Target: acyl carrier protein from Corynebacterium.

Target sequence: MTSLQEQLAALHTDTAAASTSAEATTATKLRTLMASIAGVTTEDIADNSLLIDDLGFQSLDLIELAVRCEQTFGVKTNAEAYLTMRTFADVLRFCEQSTN

Starting binder: SNPKEAALEAVEKLSEKDREEVLEDIAESTDDPKVKRAALALKGMAKEPGWLSMYVEAFLDEAEKNAGNPKDPVVIMGNELKKKFIKKAN

Co-folded model of the target and the binder:
Amino acid sequence: MTSLQEQLAALHTDTAAASTSAEATTATKLRTLMASIAGVTTEDIADNSLLIDDLGFQSLDLIELAVRCEQTFGVKTNAEAYLTMRTFADVLRFCEQSTN
Amino acid sequence: SNPKEAALEAVEKLSEKDREEVLEDIAESTDDPKVKRAALALKGMAKEPGWLSMYVEAFLDEAEKNAGNPKDPVVIMGNELKKKFIKKAN
């Protein structure tokens, strides 16, 4: 059984995350998930990193990105929007303006 | 109807559990690590058949555009989606 201390730490961590800027949390989560898809570290992703040319995204990766952005941020859109995005910043901007 | 439409119909009419089982079966049976990862991502959408169907359609449409390269992960994914969803619905 998880200790009460671990349960309180989890609640405290969630509260601290909620007090952090939503944009900062979105960008951090997006970097993590895109790094996972691309097979790179989060440090390899700059704001102007090109999805295809710099990060090596293929068509499957772009569609998966759409799926995972919906799951993570609640973004509801067709996957074809992601097929036309060029940079990390494009994806971040789209996710931020679509987030409630 | 054609296999794309049959697969999309299957996504809509199968239960959440059956959709999860199809996508897990794809993830466990594939040799392609990108197909495995994408199937597991879709499994997380099994509760929302309308949205799952839309993303499945996107994979199928992109697979068709790239059909000249049977080793392309999106083509492998599209073939698995069609085959496994249609089979499960029958």

All structures and outcomes here are computed, and none has been confirmed by experiment.

## F59L

With F59L in the binder, predicted affinity falls sharply. F59 rests against target L60 and I63, whereas leucine reaches only L60. The binder shifts, its A38 leaves target L60, and its R37 loses the salt bridge to target D61. Leucine is still hydrophobic, so the problem is probably shape. The starting binder remains the working design.

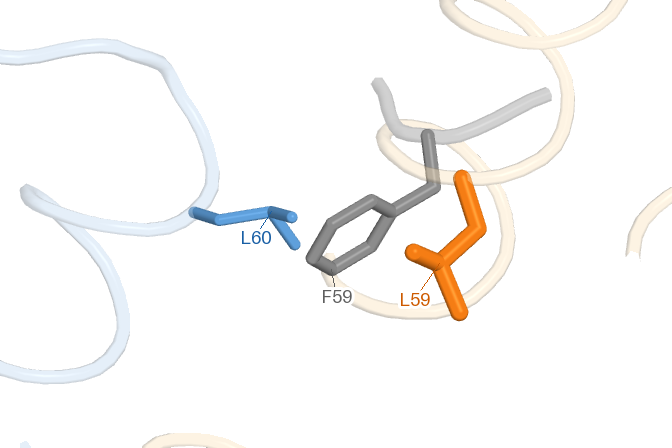
F59L beside target L60, with the old binder laid onto the new pose, the old side chain gray, the new one orange and the target blue. The close-ups each come from a single predicted structure, whose polar contacts are dashed; the discussion ignores those that don't recur across predictions.

## R37K/L42S/E62Q

Relative to the working design, R37K/L42S/E62Q makes the predicted interaction much weaker. No reliable pose emerges. Before the swaps, binder R37 forms salt bridges with target D61 and E64 and a hydrogen bond to the I37 backbone. Binder L42 grazes target V67, and E62 hydrogen-bonds to target S59. Lysine keeps arginine's charge but offers fewer hydrogen-bond donors, which may matter, though no swap can be blamed individually.

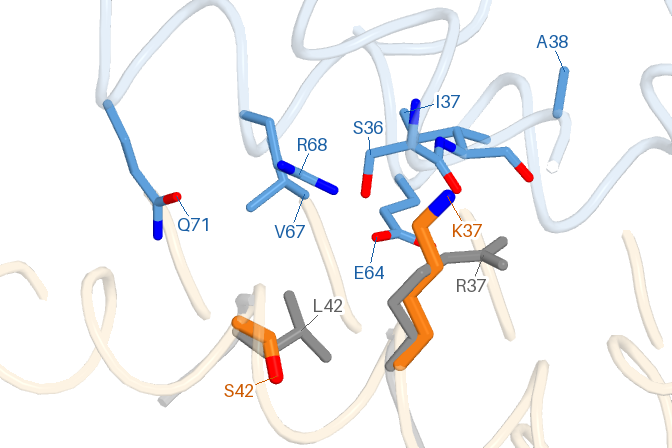
R37K and L42S laid onto the earlier pose, near target I37, E64, V67 and R68.

## V35I/A41L/Y55W

The swaps V35I/A41L/Y55W loosen the binder's modelled hold. I35 only skims target L60, as valine does. L41 extends from target R68 to E64 and V67 but loses alanine's backbone hydrogen bond to Q71. W55 keeps tyrosine's hydrogen bond to target E70 and also reaches I63. Meanwhile, binder R37 parts from target I37 and D61, suggesting that the added bulk disturbs an existing polar anchor.

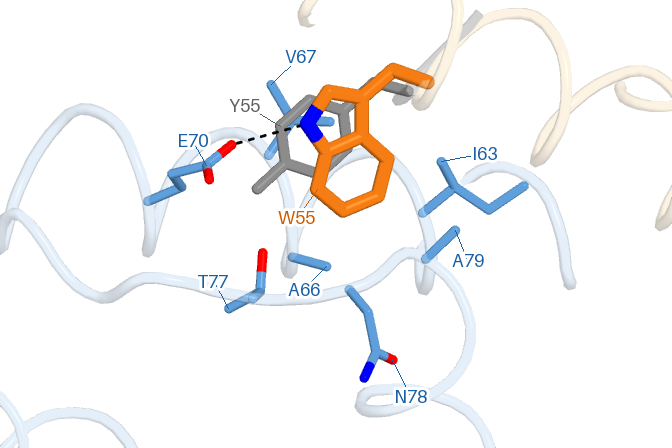
Y55W among target I63, A66, V67, E70 and A79.

## A38V

The A38V variant has lower predicted affinity than the working design. Valine keeps alanine's contact with target L60 and adds E64, but binder M45 comes away from target V67. A branched side chain may be too large here for the rest of the helix to seat well.

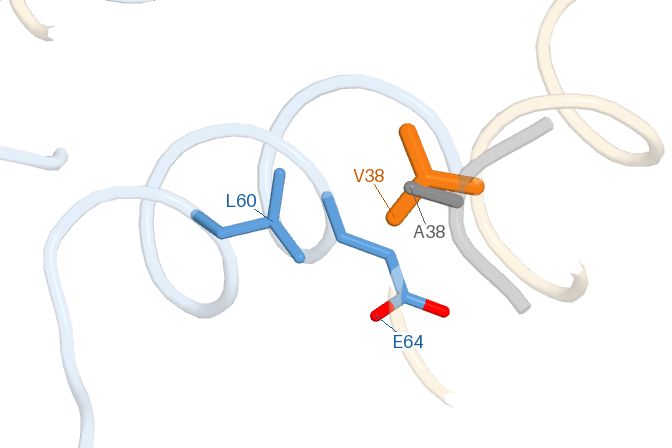
A38V next to target L60 and E64.

## F59I/D61N/N66H

F59I/D61N/N66H is predicted to give a better binder. I59 covers target L60 and I63, as phenylalanine does. D61N removes a binder negative charge close to target E80. H66 hydrogen-bonds to target S59, which asparagine only brushes. Either the relieved repulsion or the new bond could help, but this variant cannot separate them. It becomes the working design.

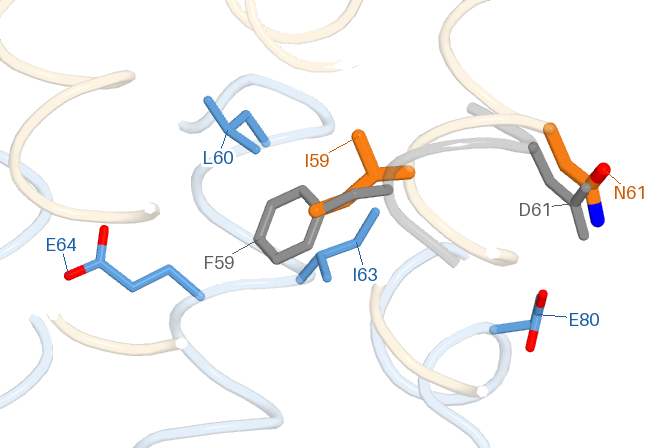
F59I and D61N with target L60, I63, E64 and E80.

## M45F

M45F greatly reduces predicted engagement with the target. Phenylalanine lies against target V67 and E70, like methionine, but the binder shifts. Its R37 loses target I37, and its K34 no longer packs against target D61. In this design, the rigid ring may fit only at the expense of contacts farther along the helix.

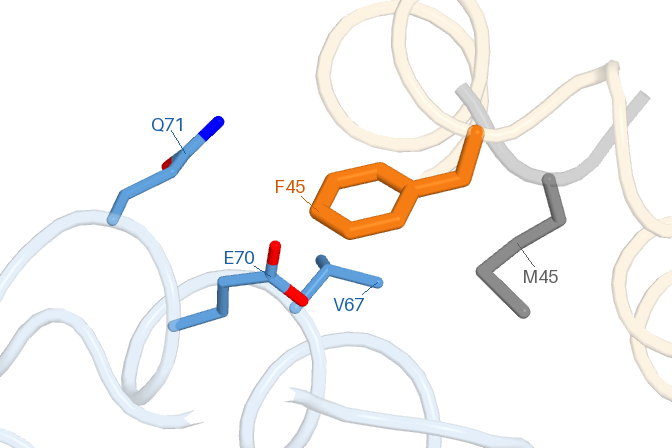
M45F near target V67, E70 and Q71, with the old binder laid onto the new pose.

## S29T

When S29T goes into the binder, predicted affinity drops steeply. S29 sits in the binder's second helix and has no consistent contact with the target, yet the variant has no dependable pose. The contacts do not explain this result.

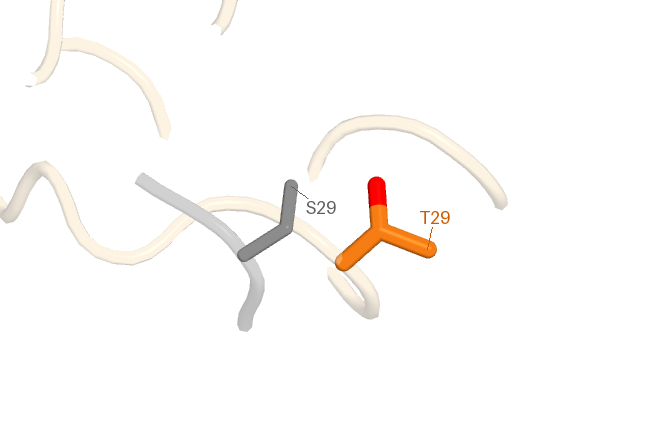
S29T, with no target residue close enough to be drawn.

## A38G

Compared with the working design, A38G makes the modelled interaction much weaker. Without alanine's methyl group, the position loses target L60 and only grazes E64. Binder R37 also stops packing against target I37, and Y55 against target A66. Glycine probably leaves a gap and may make the helix less stable.

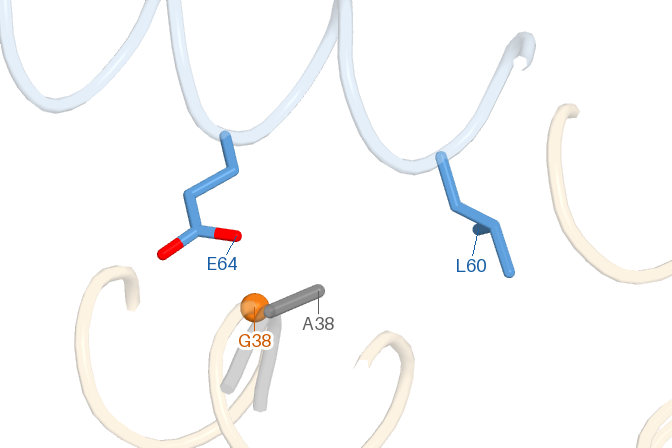
A38G beside target L60 and E64.

## R37K/A38G/V74L

With R37K/A38G/V74L, the predicted hold is far looser. The variant cannot be placed reliably on the target. It alters binder R37 at the target's acidic patch, A38 against target L60, and V74 against target S59 and L60. A38G is already very costly alone, so little can be learned about the other swaps.

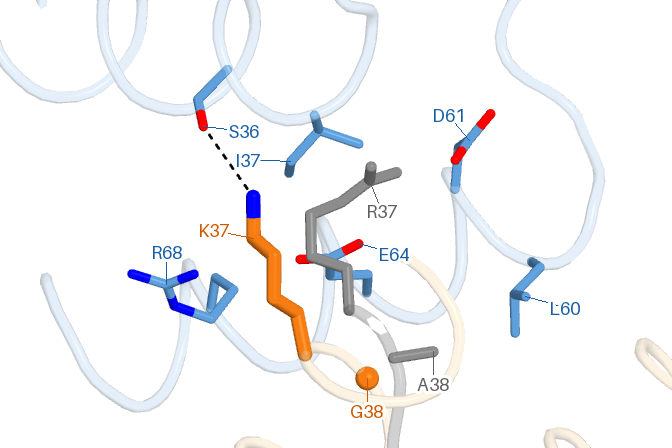
R37K and A38G near target I37, L60, D61 and E64.

## R37Y/M54K/E62D

Variant R37Y/M54K/E62D has much lower computed affinity than the working design. Y37 touches target E64 but cannot replace arginine's salt bridges. K54 gives up methionine's contact with target N78 and merely skims L83. The shorter D62 still hydrogen-bonds to target S59 but no longer packs against I63 or L83. The pose moves, breaking the hydrogen bonds from binder Y55 to target E70 and binder H66 to target S59. Any of these swaps could contribute.

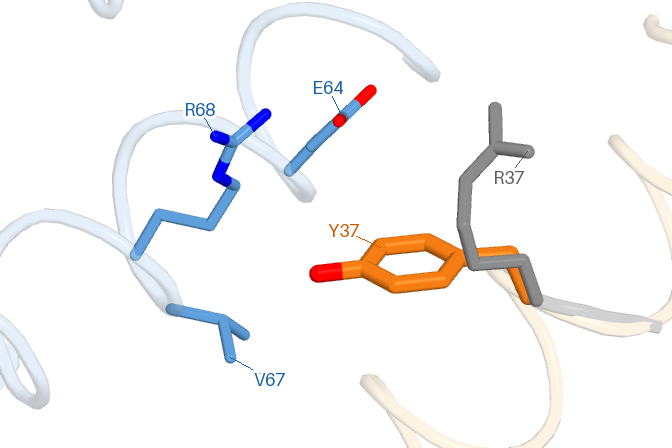
R37Y near target E64, V67 and R68, with the old binder laid onto the new pose.

## A38K

A38K is expected to give a much worse binder. Lysine keeps the contact with target L60 and adds salt bridges to D61 and E64, which looks attractive. However, binder H66 loses its bond to target S59, and binder P73 leaves target L60. Together with valine and glycine, this suggests that alanine's size matters more here than complementary charge.

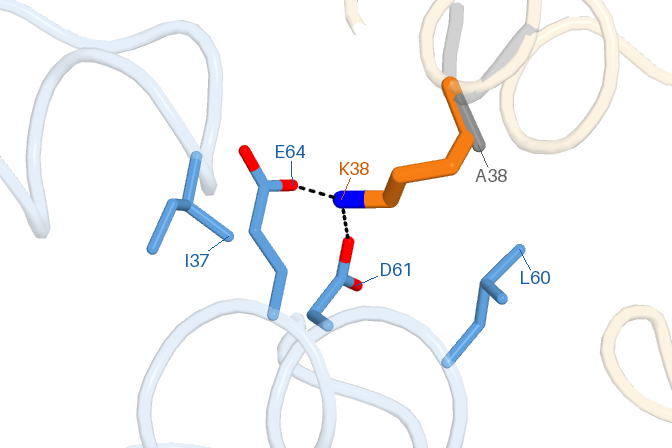
A38K among target I37, L60, D61 and E64, with the old binder laid onto the new pose.

## R37W/A38V/M54Q

R37W/A38V/M54Q leaves predicted engagement far below that of the working design. W37 only brushes target E64 and R68, without arginine's polar bonds. V38 touches target L60 and E64, while Q54 preserves the contact with target N78. Binder K34 gains a salt bridge to target E64, evidently not enough to compensate. Losing arginine is a plausible cause, but A38V is also unfavorable alone in the starting binder.

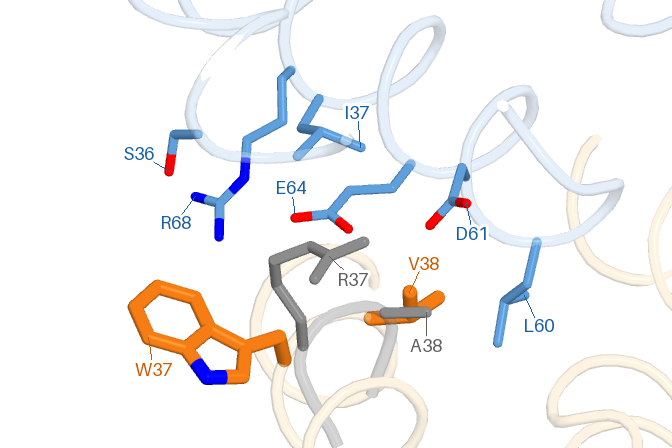
R37W and A38V near target I37, L60, D61, E64 and R68.

## A41L

Putting A41L into the binder lowers predicted affinity. Alanine already meets target V67 and R68, and leucine adds E64. In exchange, binder R37 stops packing against target I37, and binder E62 against target I63. As in the earlier variant containing L41, extra bulk seems to disturb the fit around R37.

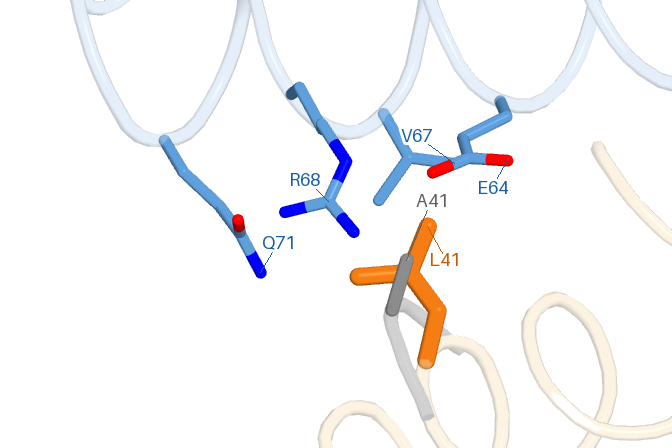
A41L among target E64, V67, R68 and Q71.

## W51R

Relative to the working design, W51R strengthens the predicted interaction. Tryptophan lies against target K76. Arginine keeps that contact and adds a salt bridge to target E70 and a hydrogen bond to the T77 backbone. A long, positively charged hydrogen-bond donor appears to suit this polar edge better than an aromatic ring. The swap joins F59I/D61N/N66H in the working design.

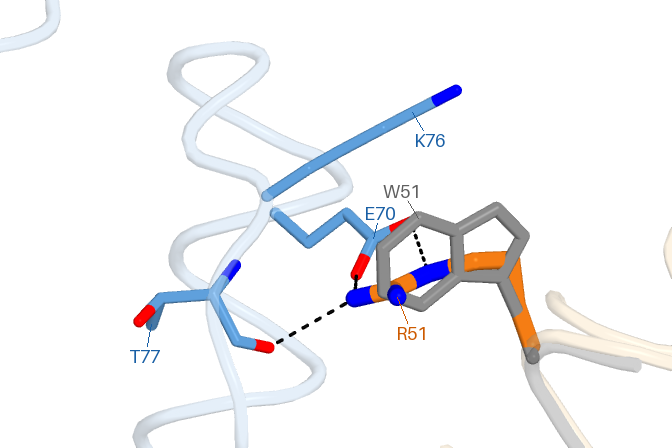
W51R with target E70, K76 and T77.

## M45F with R51 present

This time, M45F makes the modelled hold neither tighter nor looser. Both side chains lie against target V67, E70 and Q71. Only W51R separates this from the earlier M45F variant, so R51 may steady the pose enough to accommodate the ring. The working design keeps methionine.

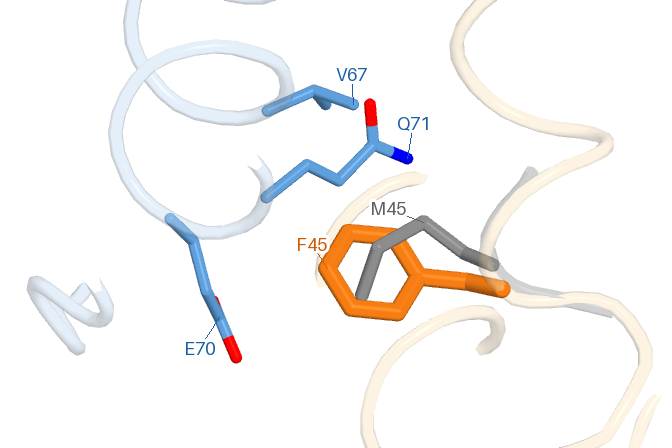
M45F beside target V67, E70 and Q71.

## N61D

The N61D variant roughly matches the working design in predicted affinity. Binder N61 has no consistent target contact, and aspartate restores the negative charge near target E80. That repulsion seems to cost little here, which makes D61N a less likely source of the earlier gain. N61 stays.

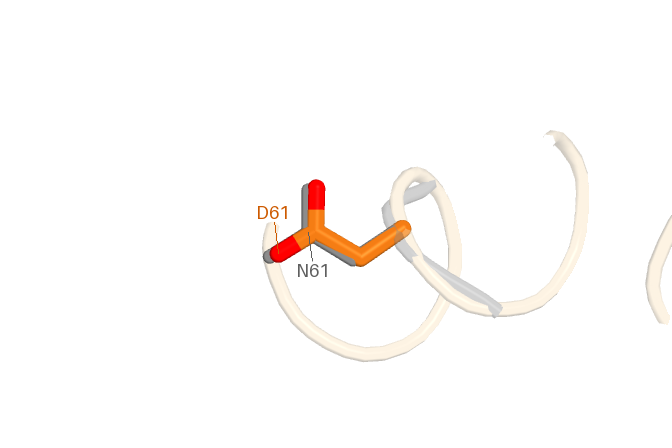
N61D, with no target residue close enough to be drawn.

## S29T/I59F/E62Q

S29T/I59F/E62Q is predicted to be about neutral. T29 stays clear of the target, and F59 covers target L60 and I63 as isoleucine does. Q62 keeps glutamate's hydrogen bond to target S59 and its packing against I63 and L83, so the charge appears dispensable. The contacts do not show why S29T is tolerated here after its large earlier cost. None of these swaps is carried forward.

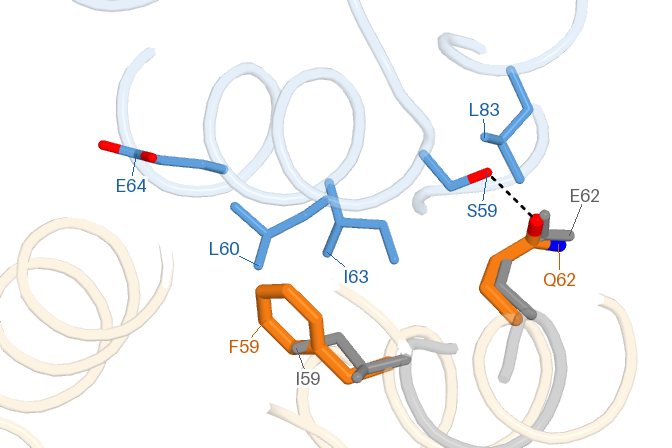
E62Q and I59F with target S59, L60, I63, E64 and L83.

## What the predictions favor

The best design carries W51R/F59I/D61N/N66H. It is predicted to bind far better than the starting binder, with a confidently modelled interface.

Final binder: SNPKEAALEAVEKLSEKDREEVLEDIAESTDDPKVKRAALALKGMAKEPGRLSMYVEAILNEAEKHAGNPKDPVVIMGNELKKKFIKKAN

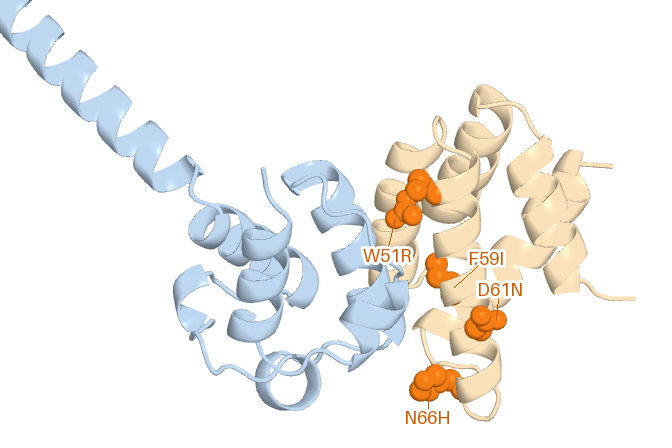
The final complex, with the target pale blue, the binder pale orange and side chains that differ from the start as orange spheres.

The predictions favor a close hydrophobic fit over target L60, I63 and V67. Binder position 59 takes isoleucine or phenylalanine, both of which reach target L60 and I63. Binder P73, V74 and M77 also cover L60, while M45 and Y55 cover V67. Alanine is preferred at binder positions 38 and 41, where space seems tight.

Around this core, the target's acidic residues pair with positive side chains. Binder K34 meets target D61, and R37 spans D61 and E64. Every variant replacing R37 fares far worse, though each carries other swaps too. Arginine at 51, linking target E70 and the T77 backbone, is the only gain isolated to a single swap, and binder Y55 also hydrogen-bonds to E70. Target S59 takes hydrogen bonds from glutamate or glutamine at binder position 62 and from histidine at 66. H66 is a plausible source of the first gain but is never tested alone.

The predictions argue against leucine at binder positions 41 and 59, and against glycine, valine or lysine at 38. M45F and S29T are risky because their effects depend on the rest of the sequence. Added contacts, even salt bridges, tend not to help when they displace existing ones.